# Side-chain replacements in a minibinder for a CENP-V/GFA domain-containing protein

Target sequence (possibly one domain of the protein): MWRAYPCCTAVLYGPMDSTVEPAPHLTGRCNCGAVQYEITAPLVSAGYCHCKRCQRRSGAGATANAVAQHGSVHILEGASALVAWDPGDGTFLKEFCGVCGSHLFARNPRDPFDRKVRLGPLDGDPGVRPARHSFAAYAPAWEPIAENGLPRFDERPPA

Starting minibinder, 65 residues: GKMTQDERFAKMYEAQGVAYQEIRAGRMKGLKTREEKAAFLQAVLSKEDIEPDDAALIIRALLDS

Backbone model:
């Protein structure tokens, strides 16, 4: 017998204000709501990452991320609650809410407006779909990669 | 010591959010040129605890997006 799990209470946001620009308006937040943000341009280059680092940081078999256009992510509340973890290898820093632990972004260490965003914290349909599986060789046996026709790259995909 | 890059960026994100709220509220409605918009955003950002070079980066990012 199936039973619905009430995981989170739905939060109703006000209507998107589109009177100024025709650009898409996406909203997102961490689980506790301390960090709230908007994205004012379409997301691009979405994909799944199966690397072990993503697994350990998320507790899941993969993460789903997209590249945000430069400067399009606007932190409306809680910029001071963001914590950045530096992997130490020159790659993007990983940003998460210091209150509830929600992973939200990865950002260029040299450009604060160059970000990737996690798809899961977005309030609605991101307007993109993951197009590839990166680091597929690291996918855990307990969560096999879906047979969904997407290209799989054993390591970092070609540029 | 010197402010860390993470502390600097956190202040920039806060300031960007303040400036974006002014745009979202329509307070640049009626400004026509990039120069007029930049002057407005500079005035908004002058009240924030950020360096002048960082304010310039925020203005560029806001006007290019």

The binder meets the target with helices 1 and 3, which both touch target loop residue F113, next to P112. Helix 1 also reaches target strand residues E38, H74, L76, R107 and R115. All structures and effects described here come from computation, not experiment.

Each design makes one replacement in the binder and is compared with the parent sequence, the best so far.

## I58→M

Q: Binder I58, in helix 3, rests against target F113. What does methionine do there?

A: Predicted affinity falls, and I58 stays. The complex cannot be modelled with confidence, so any reason is tentative, but flexible methionine may fit less snugly than branched isoleucine.

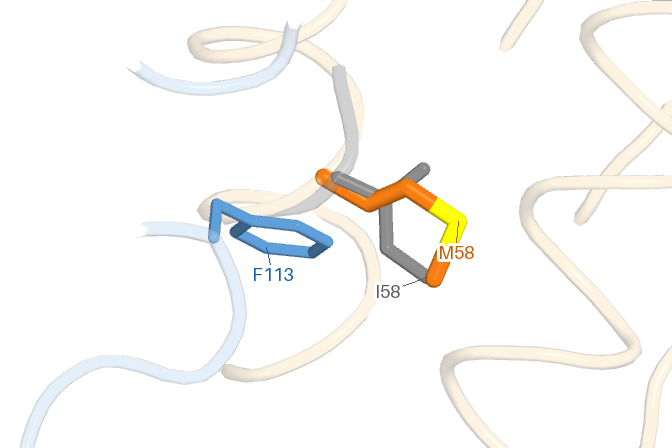
I58→M overlaid on the parent's pose near target F113, with the old side chain gray, the new one orange and target residues blue. Only one of the repeated predictions is pictured each time, with dashes for its possible hydrogen bonds; the text follows the consensus of the predictions, so the two can differ.

## Q16→E

Q: Binder Q16, in helix 1, also contacts target F113. How does an acid of similar size fare?

A: It is predicted to be advantageous and enters the parent sequence. E16 keeps F113 and adds packing and a hydrogen bond with target H74. The carboxylate is probably a better partner for histidine than the amide.

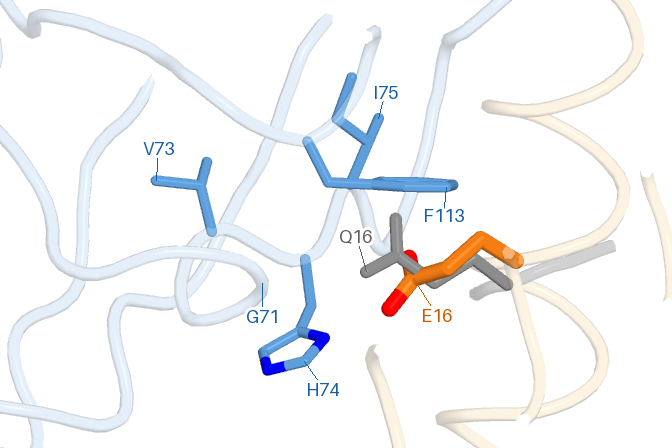
Q16→E with target H74, I75 and F113.

## F9→G

Q: Binder F9, in helix 1, lies against target R107 and P112. What happens without its side chain?

A: The complex is predicted to be destabilized, so F9 remains. G9 only grazes R107, and binder Q21 loses target L76. Glycine likely leaves R107 uncovered and may loosen the helix.

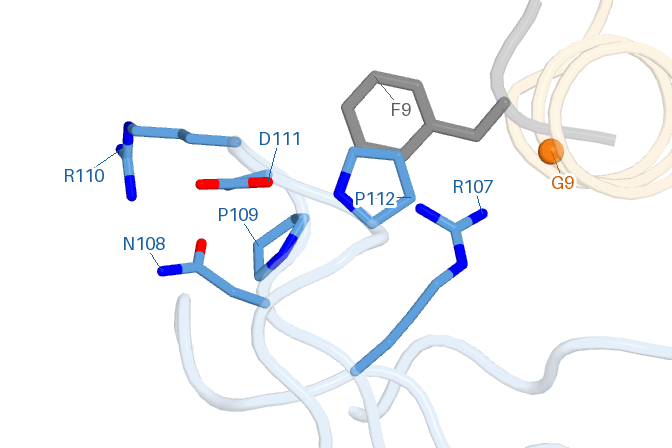
F9→G beside target residues R107 through P112.

## A61→G

Q: Binder A61, in helix 3, touches target F113. What follows from removing its methyl group?

A: Predicted affinity falls sharply, and A61 is kept. No reliable binding arrangement emerges. The methyl group may matter both for covering F113 and for keeping the backbone helical.

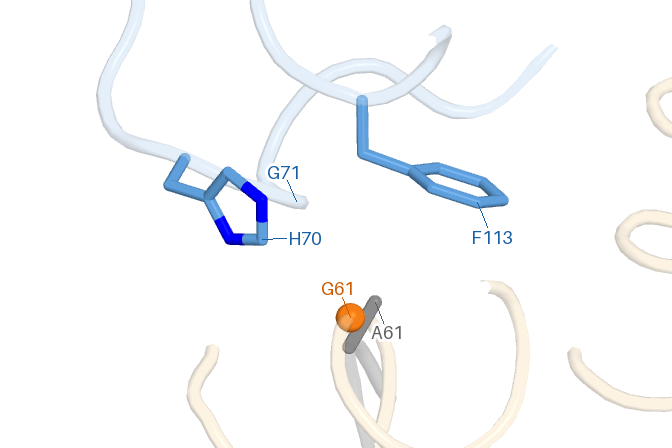
A61→G with target H70, G71 and F113.

## G17→F

Q: Binder G17, in helix 1, scarcely reaches target I75. What does an aromatic ring do here?

A: It is predicted to stabilize the complex and is carried forward. F17 lies against target L76, plausibly covering exposed nonpolar surface. Binder A10 and Y13 gain target A79, and Y13 gains F113. Meanwhile, binder Q5 loses its hydrogen bond to the target P109 backbone, D6 its salt bridge with R107, and Y13 its packing on R107.

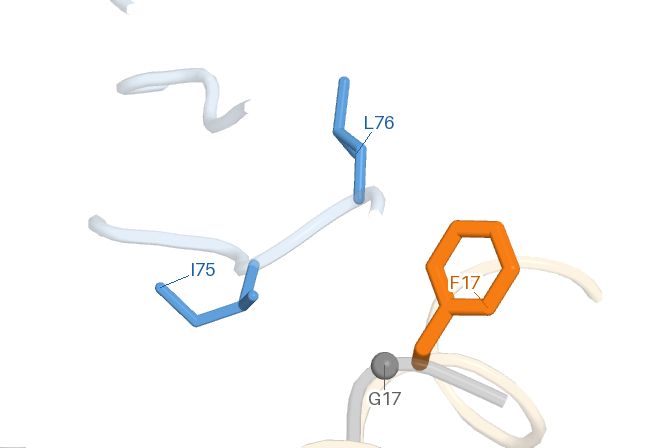
G17→F with target I75 and L76.

## S65→D

Q: Binder S65, at the C-terminus, sits against target loop residue G71. How does aspartate compare?

A: It is predicted to be severely damaging, so S65 stays. The binder's placement becomes uncertain. A larger, charged group may be hard to accommodate so close to the target backbone.

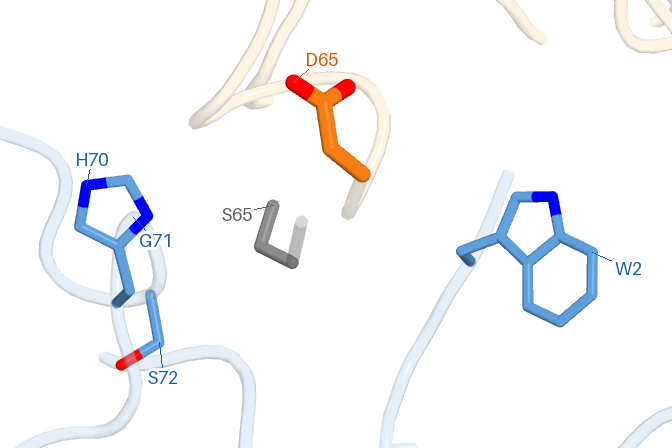
S65→D overlaid on the parent's pose near target H70, G71 and S72.

## M12→L

Q: Binder M12, in helix 1, contacts target P112 and F113. What does leucine change?

A: Predicted affinity rises, and L12 joins the parent sequence. It touches the same residues, while binder D6 gains target V83 and binder A10 gains target S80. Less flexible leucine may seat the helix better against these nonpolar rings.

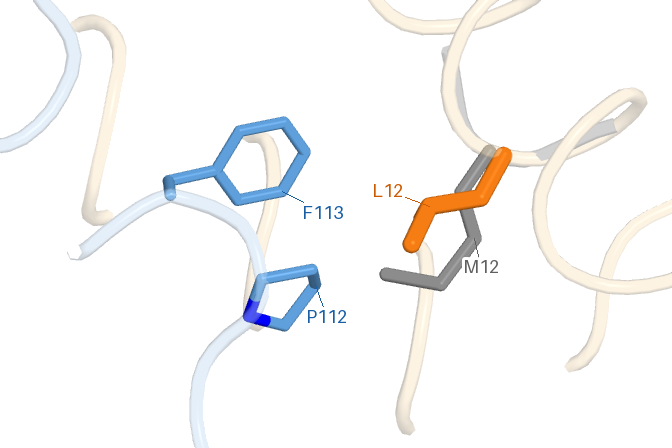
M12→L with target P112 and F113.

## I58→L

Q: Binder I58 leans on target F113. How does its isomer leucine fare?

A: The complex is predicted to be strongly destabilized, and I58 is retained. L58 still touches F113, but helix 1 contacts shift. Binder Q5, R8 and F9 gain target D86, the P109 backbone and A84, respectively, while binder D6 loses V83 and the A84 backbone, and A10 loses A79. As with methionine, isoleucine's exact shape seems to matter, perhaps for positioning the helices.

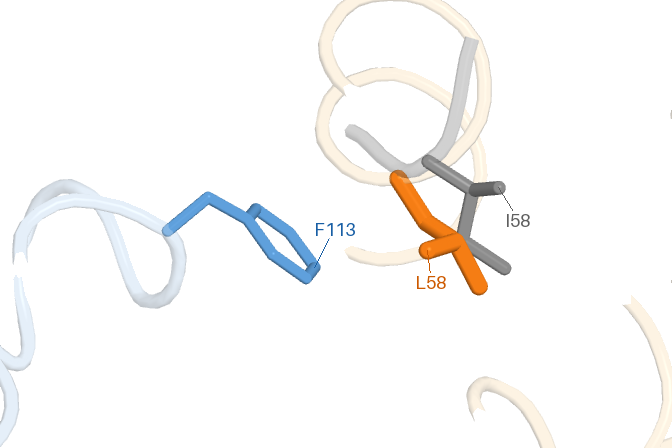
I58→L with target F113.

## Y20→R

Q: Binder Y20, in helix 1, hydrogen-bonds to target E38 and lies against E38 and H74. What does a positive charge do there?

A: Predicted affinity falls steeply, so Y20 stays. R20 forms a salt bridge with E38 and a hydrogen bond with H74, yet binder Y13 loses packing on target E95, and binder R60 and D64 lose target H70. The charge pair apparently cannot substitute for the ring's fit.

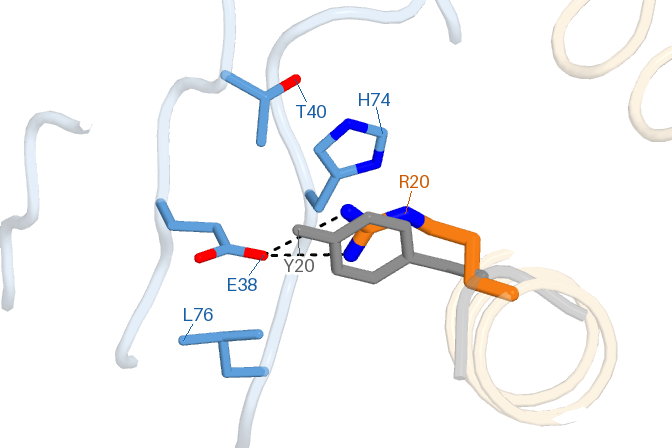
Y20→R with target E38, T40, H74 and L76.

## F9→V

Q: Binder F9 still covers target R107 and P112. What about the smaller, branched valine?

A: This replacement is predicted to be advantageous and is adopted. V9 keeps R107 but not P112. Binder D6 loses target V83, A10 loses S80, and Y13 loses its hydrogen bond to R107. These losses do not explain the gain, though valine may cover R107, as glycine cannot, with less crowding than phenylalanine.

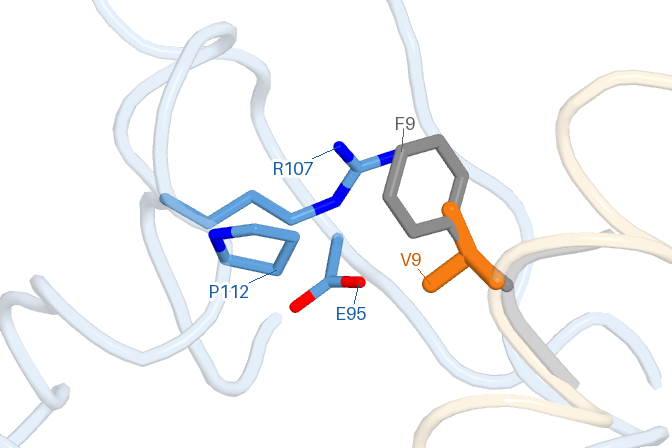
F9→V with target E95, R107 and P112.

## D6→Q

Q: Binder D6, in helix 1, hydrogen-bonds to the backbone of target A84. What does a longer, neutral side chain do?

A: It is predicted to be tolerated, with no clear gain, so D6 stays. Q6 bonds to the target L82 backbone and touches V83, and binder Y13 regains its bond to R107. One backbone partner seems about as useful as the other.

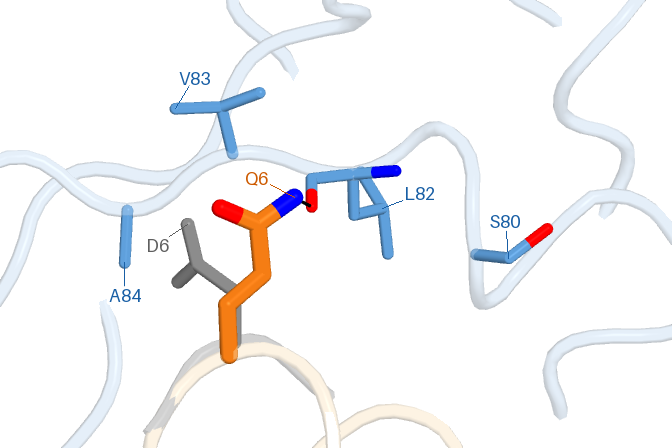
D6→Q with target L82, V83 and A84.

## V9→E

Q: Binder V9 rests on target R107. How does glutamate fare beside this arginine?

A: It is predicted to be highly damaging, and V9 remains. E9 forms a salt bridge with R107 but also approaches target E95. Binder Y13 trades packing on E95 for a hydrogen bond to R107, and A10 regains target S80. Repulsion from E95 probably outweighs these gains.

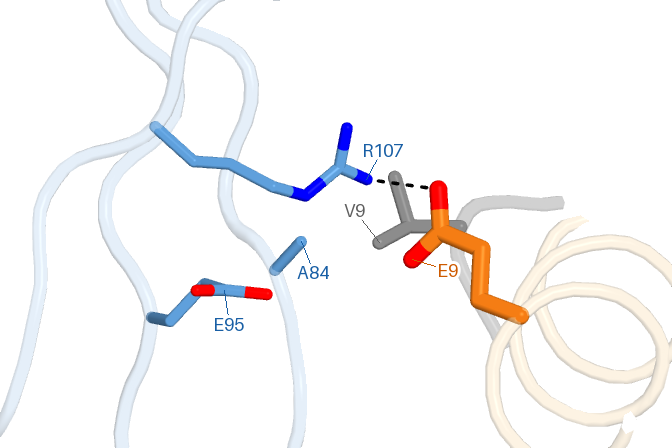
V9→E with target A84, E95 and R107.

## E14→D

Q: Binder E14, in helix 1, brushes target A79 and S80. Does shortening it matter?

A: Predicted affinity is essentially unchanged, and the parent sequence keeps E14. D14 just skims A79, suggesting that neither acid contributes much to the interface.

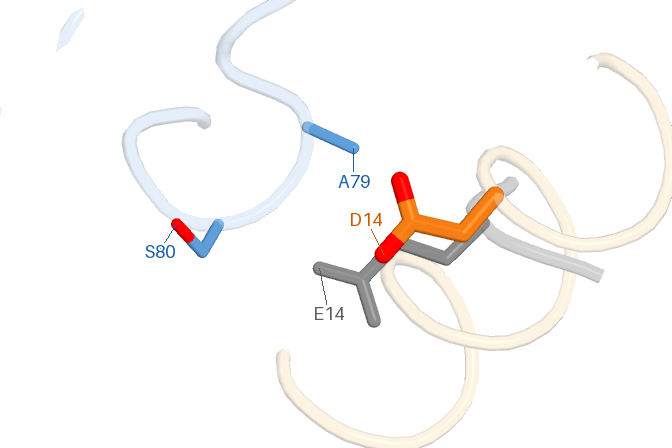
E14→D with target A79 and S80.

## E16→S

Q: Binder E16 hydrogen-bonds to target H74 and contacts both H74 and F113. What happens with serine?

A: The replacement is predicted to destabilize the complex, so E16 stays. S16 touches only F113 and is probably too short to reach the histidine. Like the comparison with glutamine, this points to the value of the H74 contact.

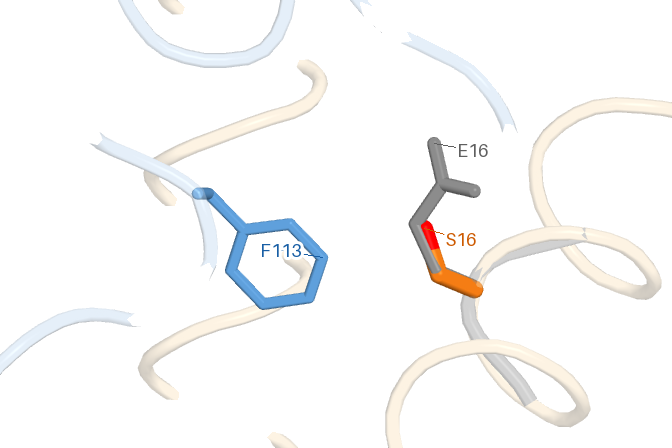
E16→S near target F113, with the parent binder overlaid on the new pose.

## I58→K

Q: Binder I58 sits against target F113. What does lysine do in its place?

A: A large fall in predicted affinity leaves I58 in place. The complex has no dependable model. Lysine lacks isoleucine's shape and would probably also bring charge into a nonpolar contact.

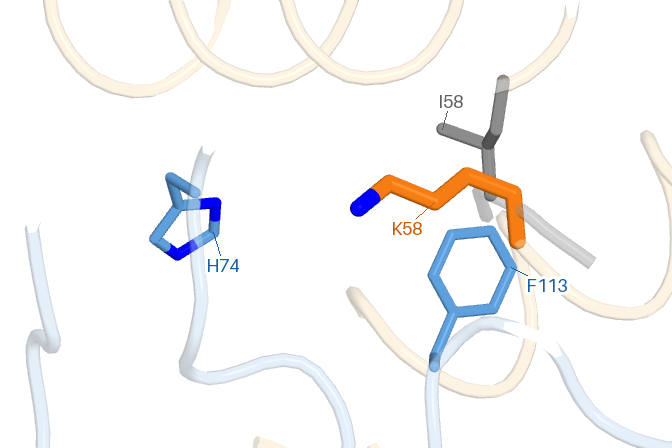
I58→K with target H74 and F113.

## L12→D

Q: Binder L12 covers target P112 and F113. How does aspartate compare?

A: It is predicted to be very damaging and is not adopted. Where the binder would sit is unclear. A short, charged side chain likely covers these rings poorly and is costly to bury.

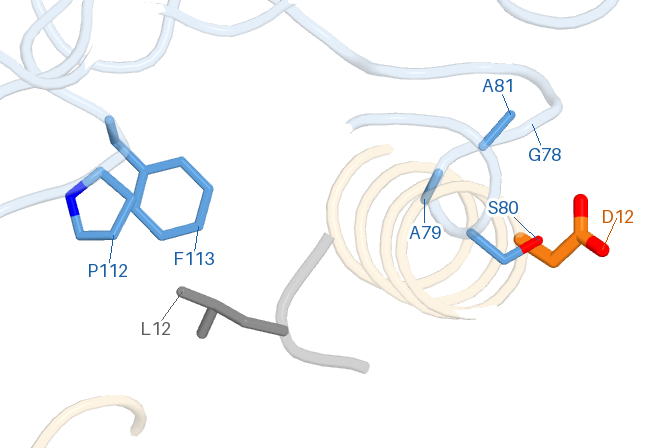
L12→D overlaid on the parent's pose near target P112, F113 and G78 through A81.

## The resulting binder

The best design carries F9→V, M12→L, Q16→E and G17→F. It is predicted to bind far better than the starting binder, and its interface is modelled with confidence.

Final sequence: GKMTQDERVAKLYEAEFVAYQEIRAGRMKGLKTREEKAAFLQAVLSKEDIEPDDAALIIRALLDS

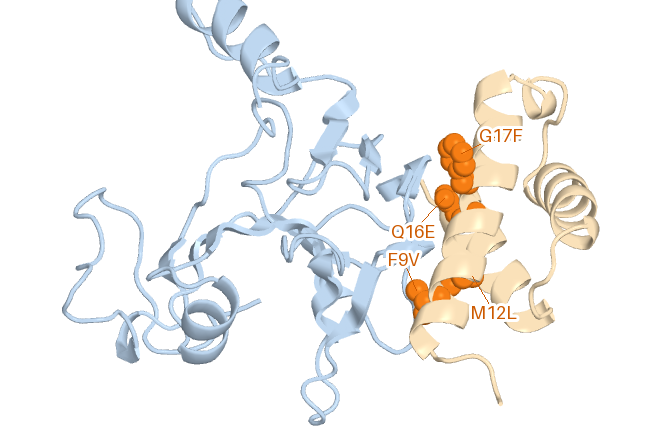
The whole final complex, with the target pale blue, the binder pale orange and side chains that differ from the start as orange spheres.

## What this target wants from a binder

The predictions favor closely fitted nonpolar side chains around target P112 and F113: leucine at binder position 12, isoleucine at 58 and alanine at 61. They also favor compact valine at 9 against target R107, and phenylalanine at 17 against target L76.

Among polar contacts, they favor glutamate at 16 for target H74 and tyrosine at 20 for target E38. Binder Y13 reaches across the site and hydrogen-bonds to target E95 and R115, while binder R24 pairs with E38 and binder D64 bonds to H70, though these three binder residues are untested. Positions 6 and 14 accept the polar alternatives tried.

The predictions argue against glycine at 9 or 61, serine at 16, and even similar hydrophobic substitutes at 58. They also disfavor charge at 12 or 58, aspartate at 65, glutamate at 9 and arginine at 20. The last two show that a new salt bridge can accompany a large loss of predicted affinity.